# Nanobody substitutions against a Bacillota nucleotidyl transferase domain

The site on this polymerase nucleotidyl transferase domain-containing protein from Bacillota posed a problem of mixed chemistry. Aliphatic side chains lay among acidic and basic ones, across loops, strands and helices. A binder had to cover nonpolar surface without stranding charges or backbone polar groups away from water. All structures and binding effects described here came from computation, not experiment.

Target sequence: MLSIKEIKNTTHKIAPNYPIKRVLLFGSYALGNANELSDVDLLVEFFENPISLFELAGFNEELREALKVSVDTVKLPLKKSSLINIDKVVSLYEQ

Starting nanobody sequence: QVQLQESGGGLVQAGGSLRLSCAASGSIDSNYLVGWYRQAPGKEREQVAGILDDIILGYADSVKGRFTISRDNDTVYLQMNSLKPEDTAVYYCAANNTSRDDPGSGFDYWGQGTQVTVSS

Predicted structure:
Amino acid sequence: MLSIKEIKNTTHKIAPNYPIKRVLLFGSYALGNANELSDVDLLVEFFENPISLFELAGFNEELREALKVSVDTVKLPLKKSSLINIDKVVSLYEQ
Amino acid sequence: QVQLQESGGGLVQAGGSLRLSCAASGSIDSNYLVGWYRQAPGKEREQVAGILDDIILGYADSVKGRFTISRDNDTVYLQMNSLKPEDTAVYYCAANNTSRDDPGSGFDYWGQGTQVTVSS
């Protein structure tokens, strides 16, 4: 089972290759109740520049390959129709 | 160490408005997630809204369009408009230090709660 520290270390290696301002962990890994089927759930804030869907997908895939666990990325800022149950958030990376 | 204090609750008629405040006695700058929760008698506590730094993370469907979360330095607000009797509950603010990387359920800090009662 991945630890938050392993996720954080891997994120620090990969995130600098992308125009990412901040990466936040939420969901089961942040809460400590993840199992083998759980995704790593991330909120990702990019700098205010235009962002390509290929860059978001590239970050997601590179992180998935390194962690060997499915990664679900949600781009910040959230759309007004989104609802996130946020009991705990852990900062993984900030440029 | 952060201590949270809610204020602004009270009795209001349906259709009215209230503004709740959550004042922190410590720093709750960009590293803190602050949420508003509510608990009606006999019901489980439910998340109402959340804000991280200046980023609104969302609202419960039951309050969307009526409630607005905002932040001014160490104070987080919940503006409640078009209040309904079903909004009657104790409202809590809670804060999570996002710089901590130990896993765990729940928020690090909770306020004492403020009662909101909406009469028909």

Residues were numbered sequentially along each chain, not by an antibody scheme. Each candidate was made from the best design so far and compared with it. All substitutions were in the binder, and target residues are identified as such.

## 1. Gly58Ala

Gly58Ala in CDR2 was predicted to leave binding about the same, and was not kept. Glycine had only brushed target Ser82, and the added methyl group found no lasting partner. Elsewhere, binder Asn96 stopped packing against target Lys88.

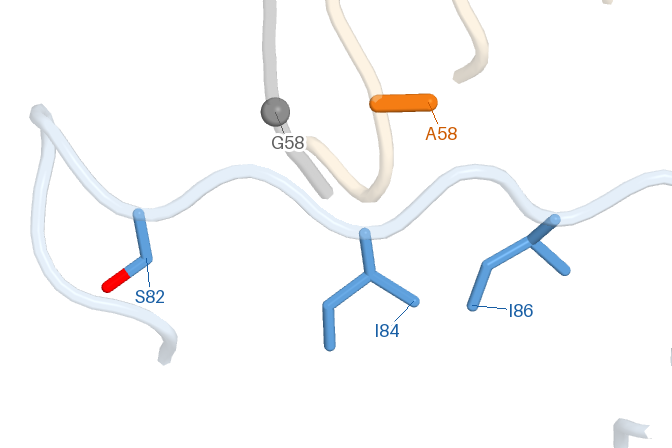
Gly58Ala near target Ser82, Ile84 and Ile86, with the old side chain in gray, the new one in orange and target residues in blue. The close-ups each come from a single predicted structure, whose polar contacts are dashed; only those that persist from model to model count as bonds in the text.

## 2. Ile55Val

The CDR2 substitution Ile55Val was expected neither to help nor to hurt, so isoleucine stayed. Both side chains packed against target Leu76, suggesting that a shorter branched hydrocarbon could serve this nonpolar contact equally well.

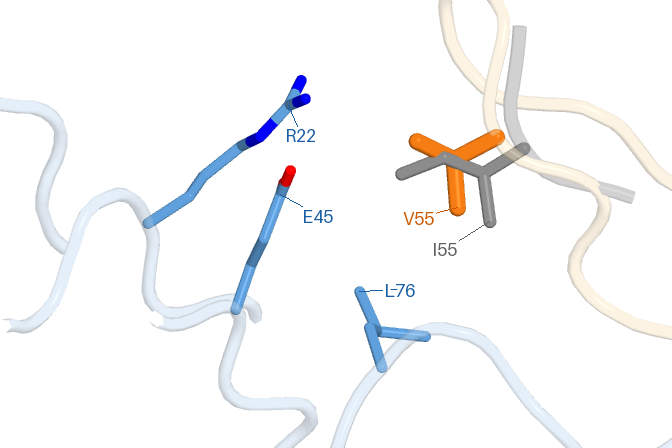
Ile55Val with target Arg22, Glu45 and Leu76.

## 3. Leu33Pro and Gly106Thr

Leu33Pro in CDR1 with Gly106Thr in CDR3 was less likely to bind, by the model, and was dropped. Leucine had rested against target Ile86 and Val89, while glycine had grazed target Leu31 and Asp87. The candidate could not be placed reliably on the target. Both substitutions restricted backbone freedom, but neither could be blamed individually.

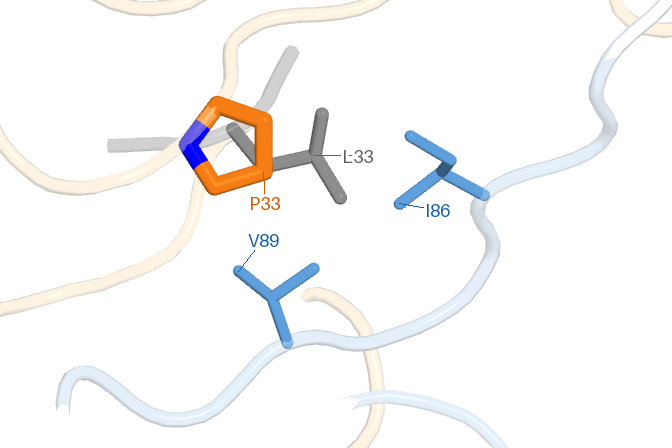
Leu33Pro with target Ile86 and Val89.

## 4. Leu52Val

Leu52Val in CDR2 was predicted to strengthen binding greatly, and became the best design so far. Leucine had packed against target Leu24, which valine hardly reached. The gains lay elsewhere: binder framework residue Gln47 met target Ile84 and hydrogen-bonded to the backbone of target Asn85, while binder Leu57 formed a backbone hydrogen bond with target Leu83. The smaller residue may have let the binder settle against this loop.

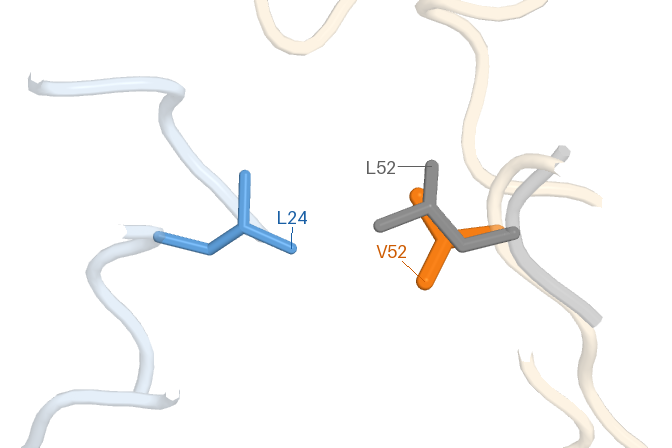
Leu52Val beside target Leu24.

## 5. Gly104Val

Gly104Val in CDR3 was inferior by the score and was rejected. Glycine had made a backbone hydrogen bond with target Ala30, at the end of a helix, whereas valine only skimmed target Ala30, Leu31 and Lys88. The loop contacts gained with Val52 also disappeared, although binder Asp101 formed a salt bridge with target Lys8. A side chain here probably obstructed the close approach of the backbones.

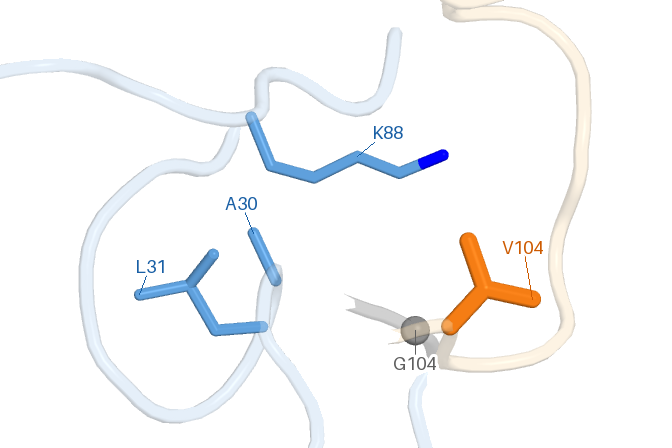
Gly104Val with target Ala30, Leu31 and Lys88.

## 6. Tyr59Val and Gly104Tyr

Together, Tyr59Val in CDR2 and Gly104Tyr in CDR3 were predicted to diminish binding, and neither was retained. Tyr59 had lightly touched target Ile84; Val59 made a backbone hydrogen bond with target Leu83, while binder Leu57 lost its own. Tyr104 lay against target Lys88 but gave up the bond to target Ala30. That loss echoed Gly104Val, though the pairing left the cause uncertain.

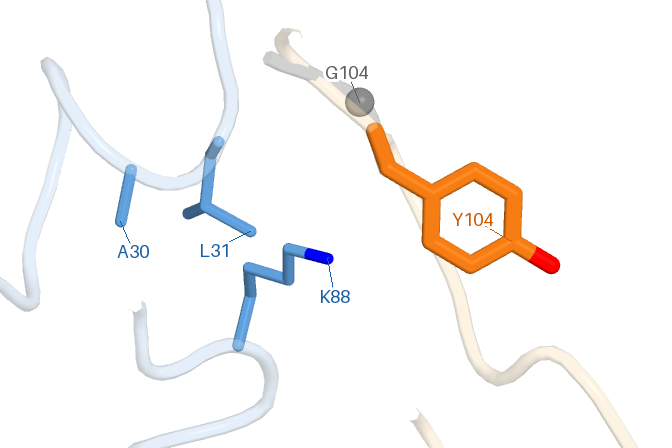
Gly104Tyr with target Ala30, Leu31 and Lys88.

## 7. Gly50Phe and Phe107Arg

Gly50Phe in CDR2 and Phe107Arg in CDR3 made the candidate far less likely to bind, by the model, and were discarded. Gly50 had lacked a stable target contact, and Phe107 had packed against target Asp87. Arginine might in principle have paired with that acid, but no dependable binding arrangement emerged. Crowding at position 50 and loss of the ring at 107 were both plausible causes.

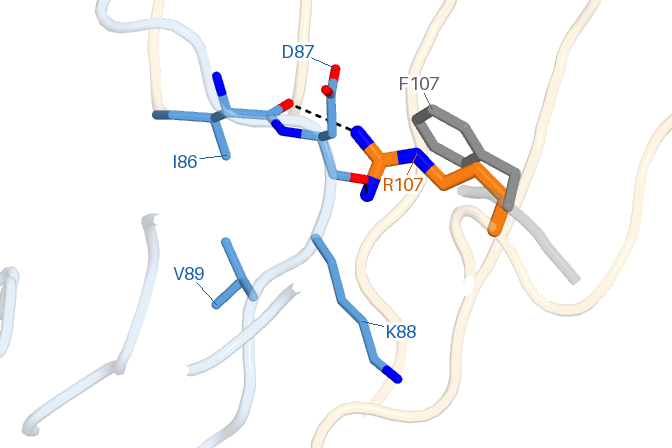
Phe107Arg with target Ile86, Asp87, Lys88 and Val89.

## 8. Leu57Phe

In CDR2, Leu57Phe was expected to hurt, so leucine remained. Leucine had packed against target Ile86 and shared a backbone hydrogen bond with target Leu83. Phenylalanine reached target Leu43, Leu78, Ile86 and Val89 but lost that bond. Broader hydrophobic contact apparently did not compensate for a poorer fit against the loop.

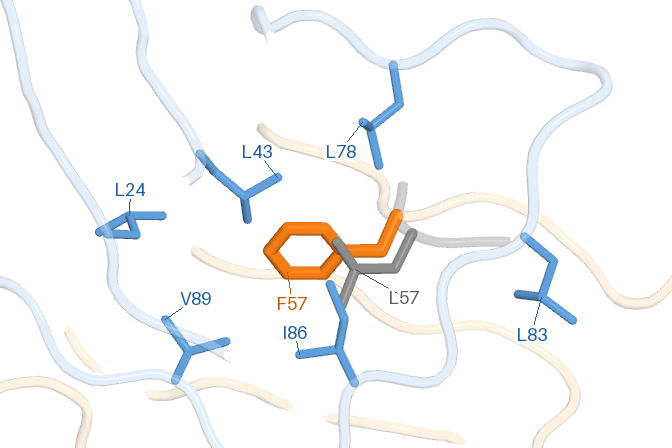
Leu57Phe among target Leu24, Leu43, Leu78, Leu83, Ile86 and Val89.

## 9. Ile55Lys and Asn97Asp

Ile55Lys in CDR2 plus Asn97Asp in CDR3 was predicted to weaken binding sharply, and was set aside. Lysine traded packing on target Leu76 for a salt bridge with target Glu45, and aspartate lost asparagine's faint contact with target Val89. Hydrogen bonds from binder Leu57 and Asn96 to the target backbone also vanished. Whichever substitution was responsible, the new ion pair did not rescue the candidate.

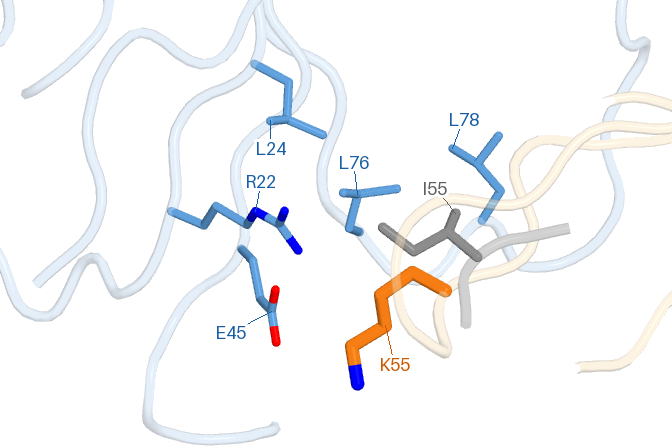
Ile55Lys with target Arg22, Leu24, Glu45, Leu76 and Leu78.

## 10. Ile55Ser

Ile55Ser proved inferior by the score and was not adopted. Serine only grazed target Glu45 and Leu76, losing isoleucine's packing on the latter, although binder Val52 moved against target Leu24. Taken with the tolerated valine, this suggested that position 55 needed enough hydrocarbon to cover target Leu76.

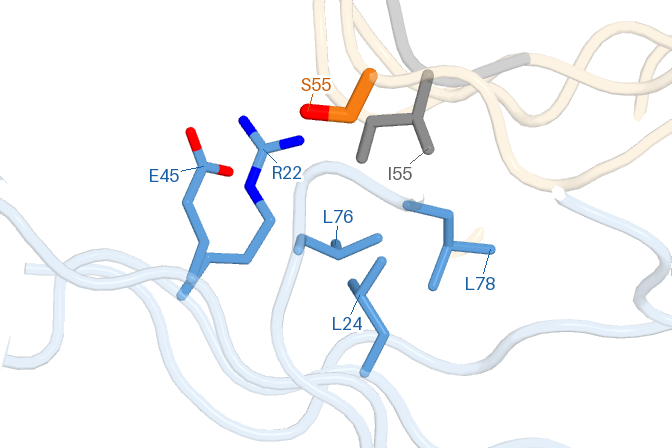
Ile55Ser with target Arg22, Leu24, Glu45, Leu76 and Leu78.

## 11. Leu33Val and Asn96Gln

Leu33Val in CDR1 with Asn96Gln in CDR3 was predicted to boost binding substantially, and both entered the best design so far. Leucine had contacted target Ile86, Lys88 and Val89; valine kept only Val89. Asparagine had hydrogen-bonded to the backbone of target Asp87, whereas the longer glutamine bonded to the backbone at target Ile86 and Val89, still lying against target Lys88.

Binder Tyr37 gained packing on target Ile86, and binder Ser30 a backbone hydrogen bond to target Arg22, while the loop contacts gained with Val52 were lost. Valine may have made room for glutamine, but their contributions were not separated.

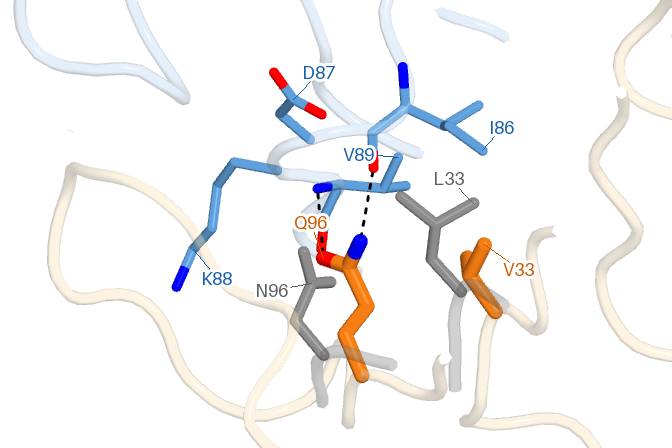
Asn96Gln and Leu33Val with target Ile86, Asp87, Lys88 and Val89.

## 12. Ile56Thr and Ser105Pro

Ile56Thr in CDR2 and Ser105Pro in CDR3 gave a candidate more likely to bind, by the model, and both were carried forward. Position 56 stayed in marginal contact with target Leu78, and position 105 with target Asp87 and Lys88; they now also grazed target Leu76 and Leu31, respectively. Binder Gly104 gained a backbone hydrogen bond to target Lys88. Proline may have steadied CDR3, although threonine could equally have contributed.

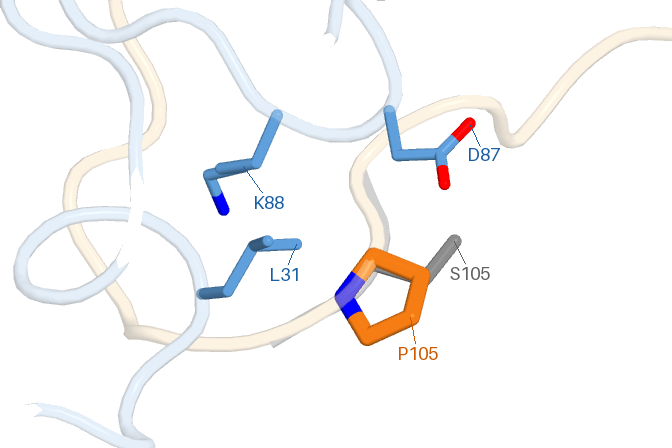
Ser105Pro with target Leu31, Asp87 and Lys88.

## 13. Leu57Val

Shortening the CDR2 side chain with Leu57Val was predicted to weaken binding, and the candidate was rejected. Leucine's packing on target Ile86 gave way to glancing contacts around the hydrophobic patch, and binder Tyr37 also lost its packing on that residue. Valine seemed too short to fill the space.

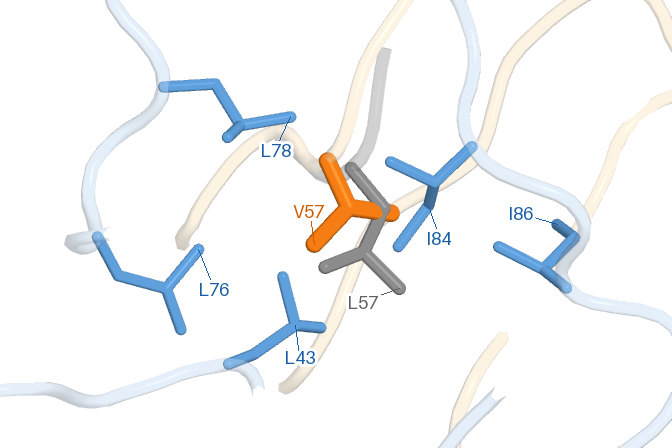
Leu57Val with target Leu43, Leu76, Leu78, Ile84 and Ile86.

## 14. Leu57Phe

Leu57Phe, now in the updated background, was expected to hurt severely and was discarded. Leucine had packed against target Ile86, but the phenylalanine candidate yielded no trustworthy complex to inspect. With both a smaller and a larger residue disfavored, position 57 appeared to select for shape as well as hydrophobicity.

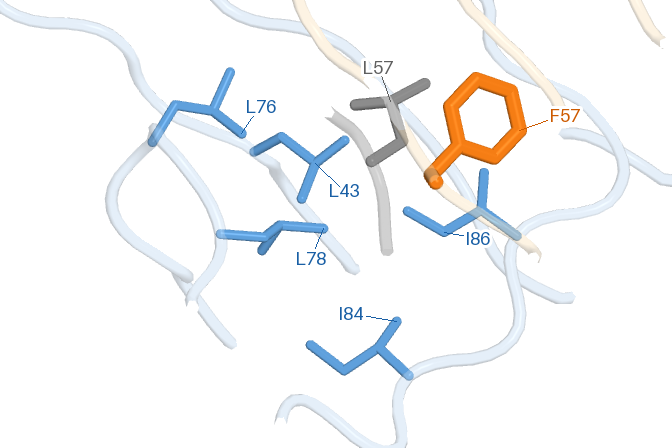
Leu57Phe with target Leu43, Leu76, Leu78, Ile84 and Ile86.

## 15. Asp53Gly and Tyr59Phe

The CDR2 pair Asp53Gly and Tyr59Phe was about level by the score, and was not kept. Glycine lost aspartate's slight contact with target Arg22. Phenylalanine made backbone hydrogen bonds with target Ser81 and Leu83, which tyrosine had merely brushed, but binder Tyr37 lost its packing on target Ile86. These changes may have been minor or may have cancelled.

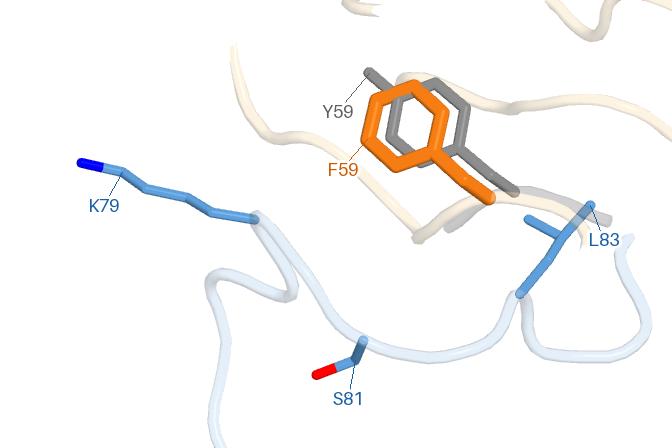
Tyr59Phe with target Lys79, Ser81 and Leu83.

## 16. Gly104Ser and Pro105Gly

Predicted binding diminished with Gly104Ser and Pro105Gly in CDR3, so both were dropped. Serine lost glycine's backbone hydrogen bonds to target Ala30, Leu31 and Lys88, and position 105 retained only a light touch on target Lys88. Binder Asp102, Pro103 and Gly106 also lost interactions. A side chain at 104, added flexibility at 105, or both could have displaced the loop.

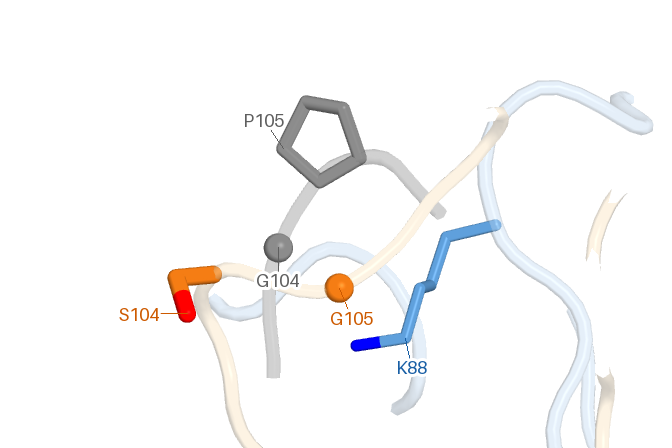
Gly104Ser and Pro105Gly near target Lys88, with the old binder laid onto the new pose.

## 17. Asp102Ser

Asp102Ser in CDR3 left the candidate about as likely to bind, by the model, and aspartate was retained. Serine removed the salt bridge with target Lys88 but preserved the backbone hydrogen bond to it. The ion pair therefore seemed to add little, perhaps because water competed for both charges.

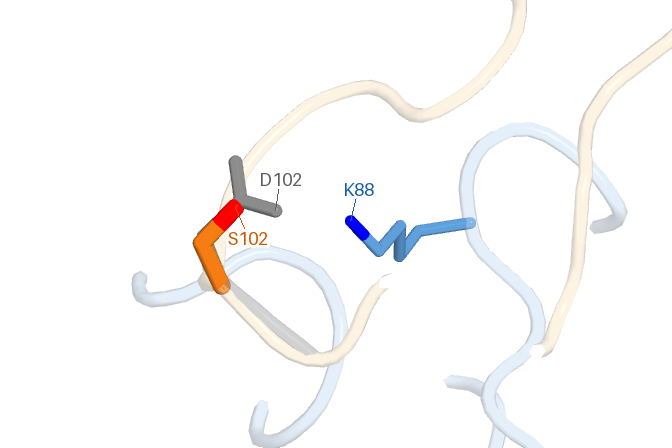
Asp102Ser beside target Lys88.

## 18. Val52Leu and Asp102Glu

Val52Leu in CDR2 with Asp102Glu in CDR3 was predicted to leave binding essentially unchanged, and was not adopted. Leucine packed against target Arg22 and Leu24, which valine had only skimmed. Glutamate kept the backbone hydrogen bond to target Lys88 but not the salt bridge, and binder Gly104 lost its bond to that lysine. Valine's earlier advantage may have depended on the background, or been masked by the second substitution; the contacts did not settle this.

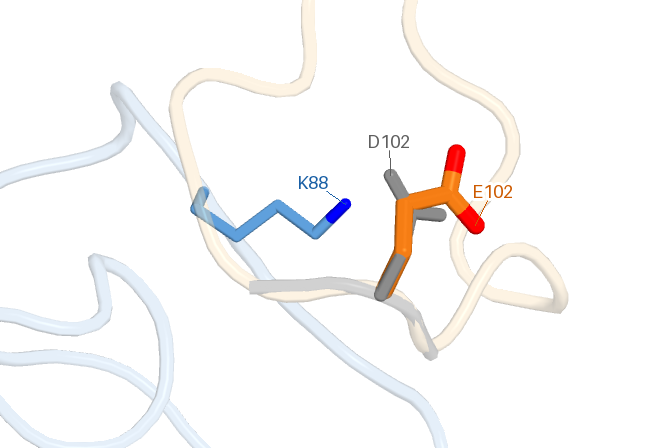
Asp102Glu beside target Lys88.

## What the predictions favored

Candidate 12 was the best overall, carrying Leu33Val, Leu52Val, Ile56Thr, Asn96Gln and Ser105Pro. It was far superior to the start by the score, and its interface was modelled with confidence.

Final nanobody sequence: QVQLQESGGGLVQAGGSLRLSCAASGSIDSNYVVGWYRQAPGKEREQVAGIVDDITLGYADSVKGRFTISRDNDTVYLQMNSLKPEDTAVYYCAAQNTSRDDPGPGFDYWGQGTQVTVSS

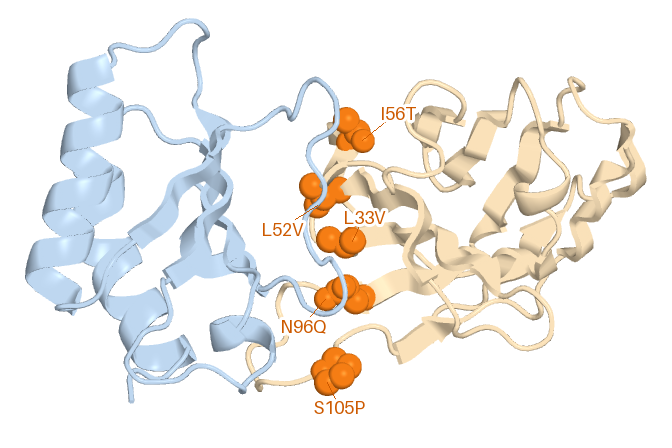
The final complex, with the target in pale blue, the binder in pale orange and side chains that differ from the start as orange spheres.

The predictions favored a binder that combined fitted nonpolar side chains with backbone hydrogen bonds along the target loop and strand from Ile84 to Ser91. Binder Tyr37, Gln47, Leu57 and Phe107 gathered around target Ile86, and binder Thr98 paired its backbone with target Ser91. Valine at binder position 33 and glutamine at 96 were favored as a pair, meeting target Val89 and the nearby backbone.

In CDR2, the model preferred leucine at 57 and isoleucine or valine at 55, against target Leu76. Valine at 52 helped in the starting background, though it was not shown to be essential later. In CDR3, glycine at 104 was favored for approaching target Ala30 and Leu31, and proline at 105 was beneficial in combination with Thr56. The charge at 102 appeared dispensable.

The predictions argued against replacing Gly104, putting valine or phenylalanine at 57, or placing a small polar residue at 55. Extra hydrophobic contacts or a new salt bridge did not bring better predicted binding in candidates that lost backbone hydrogen bonds to the target.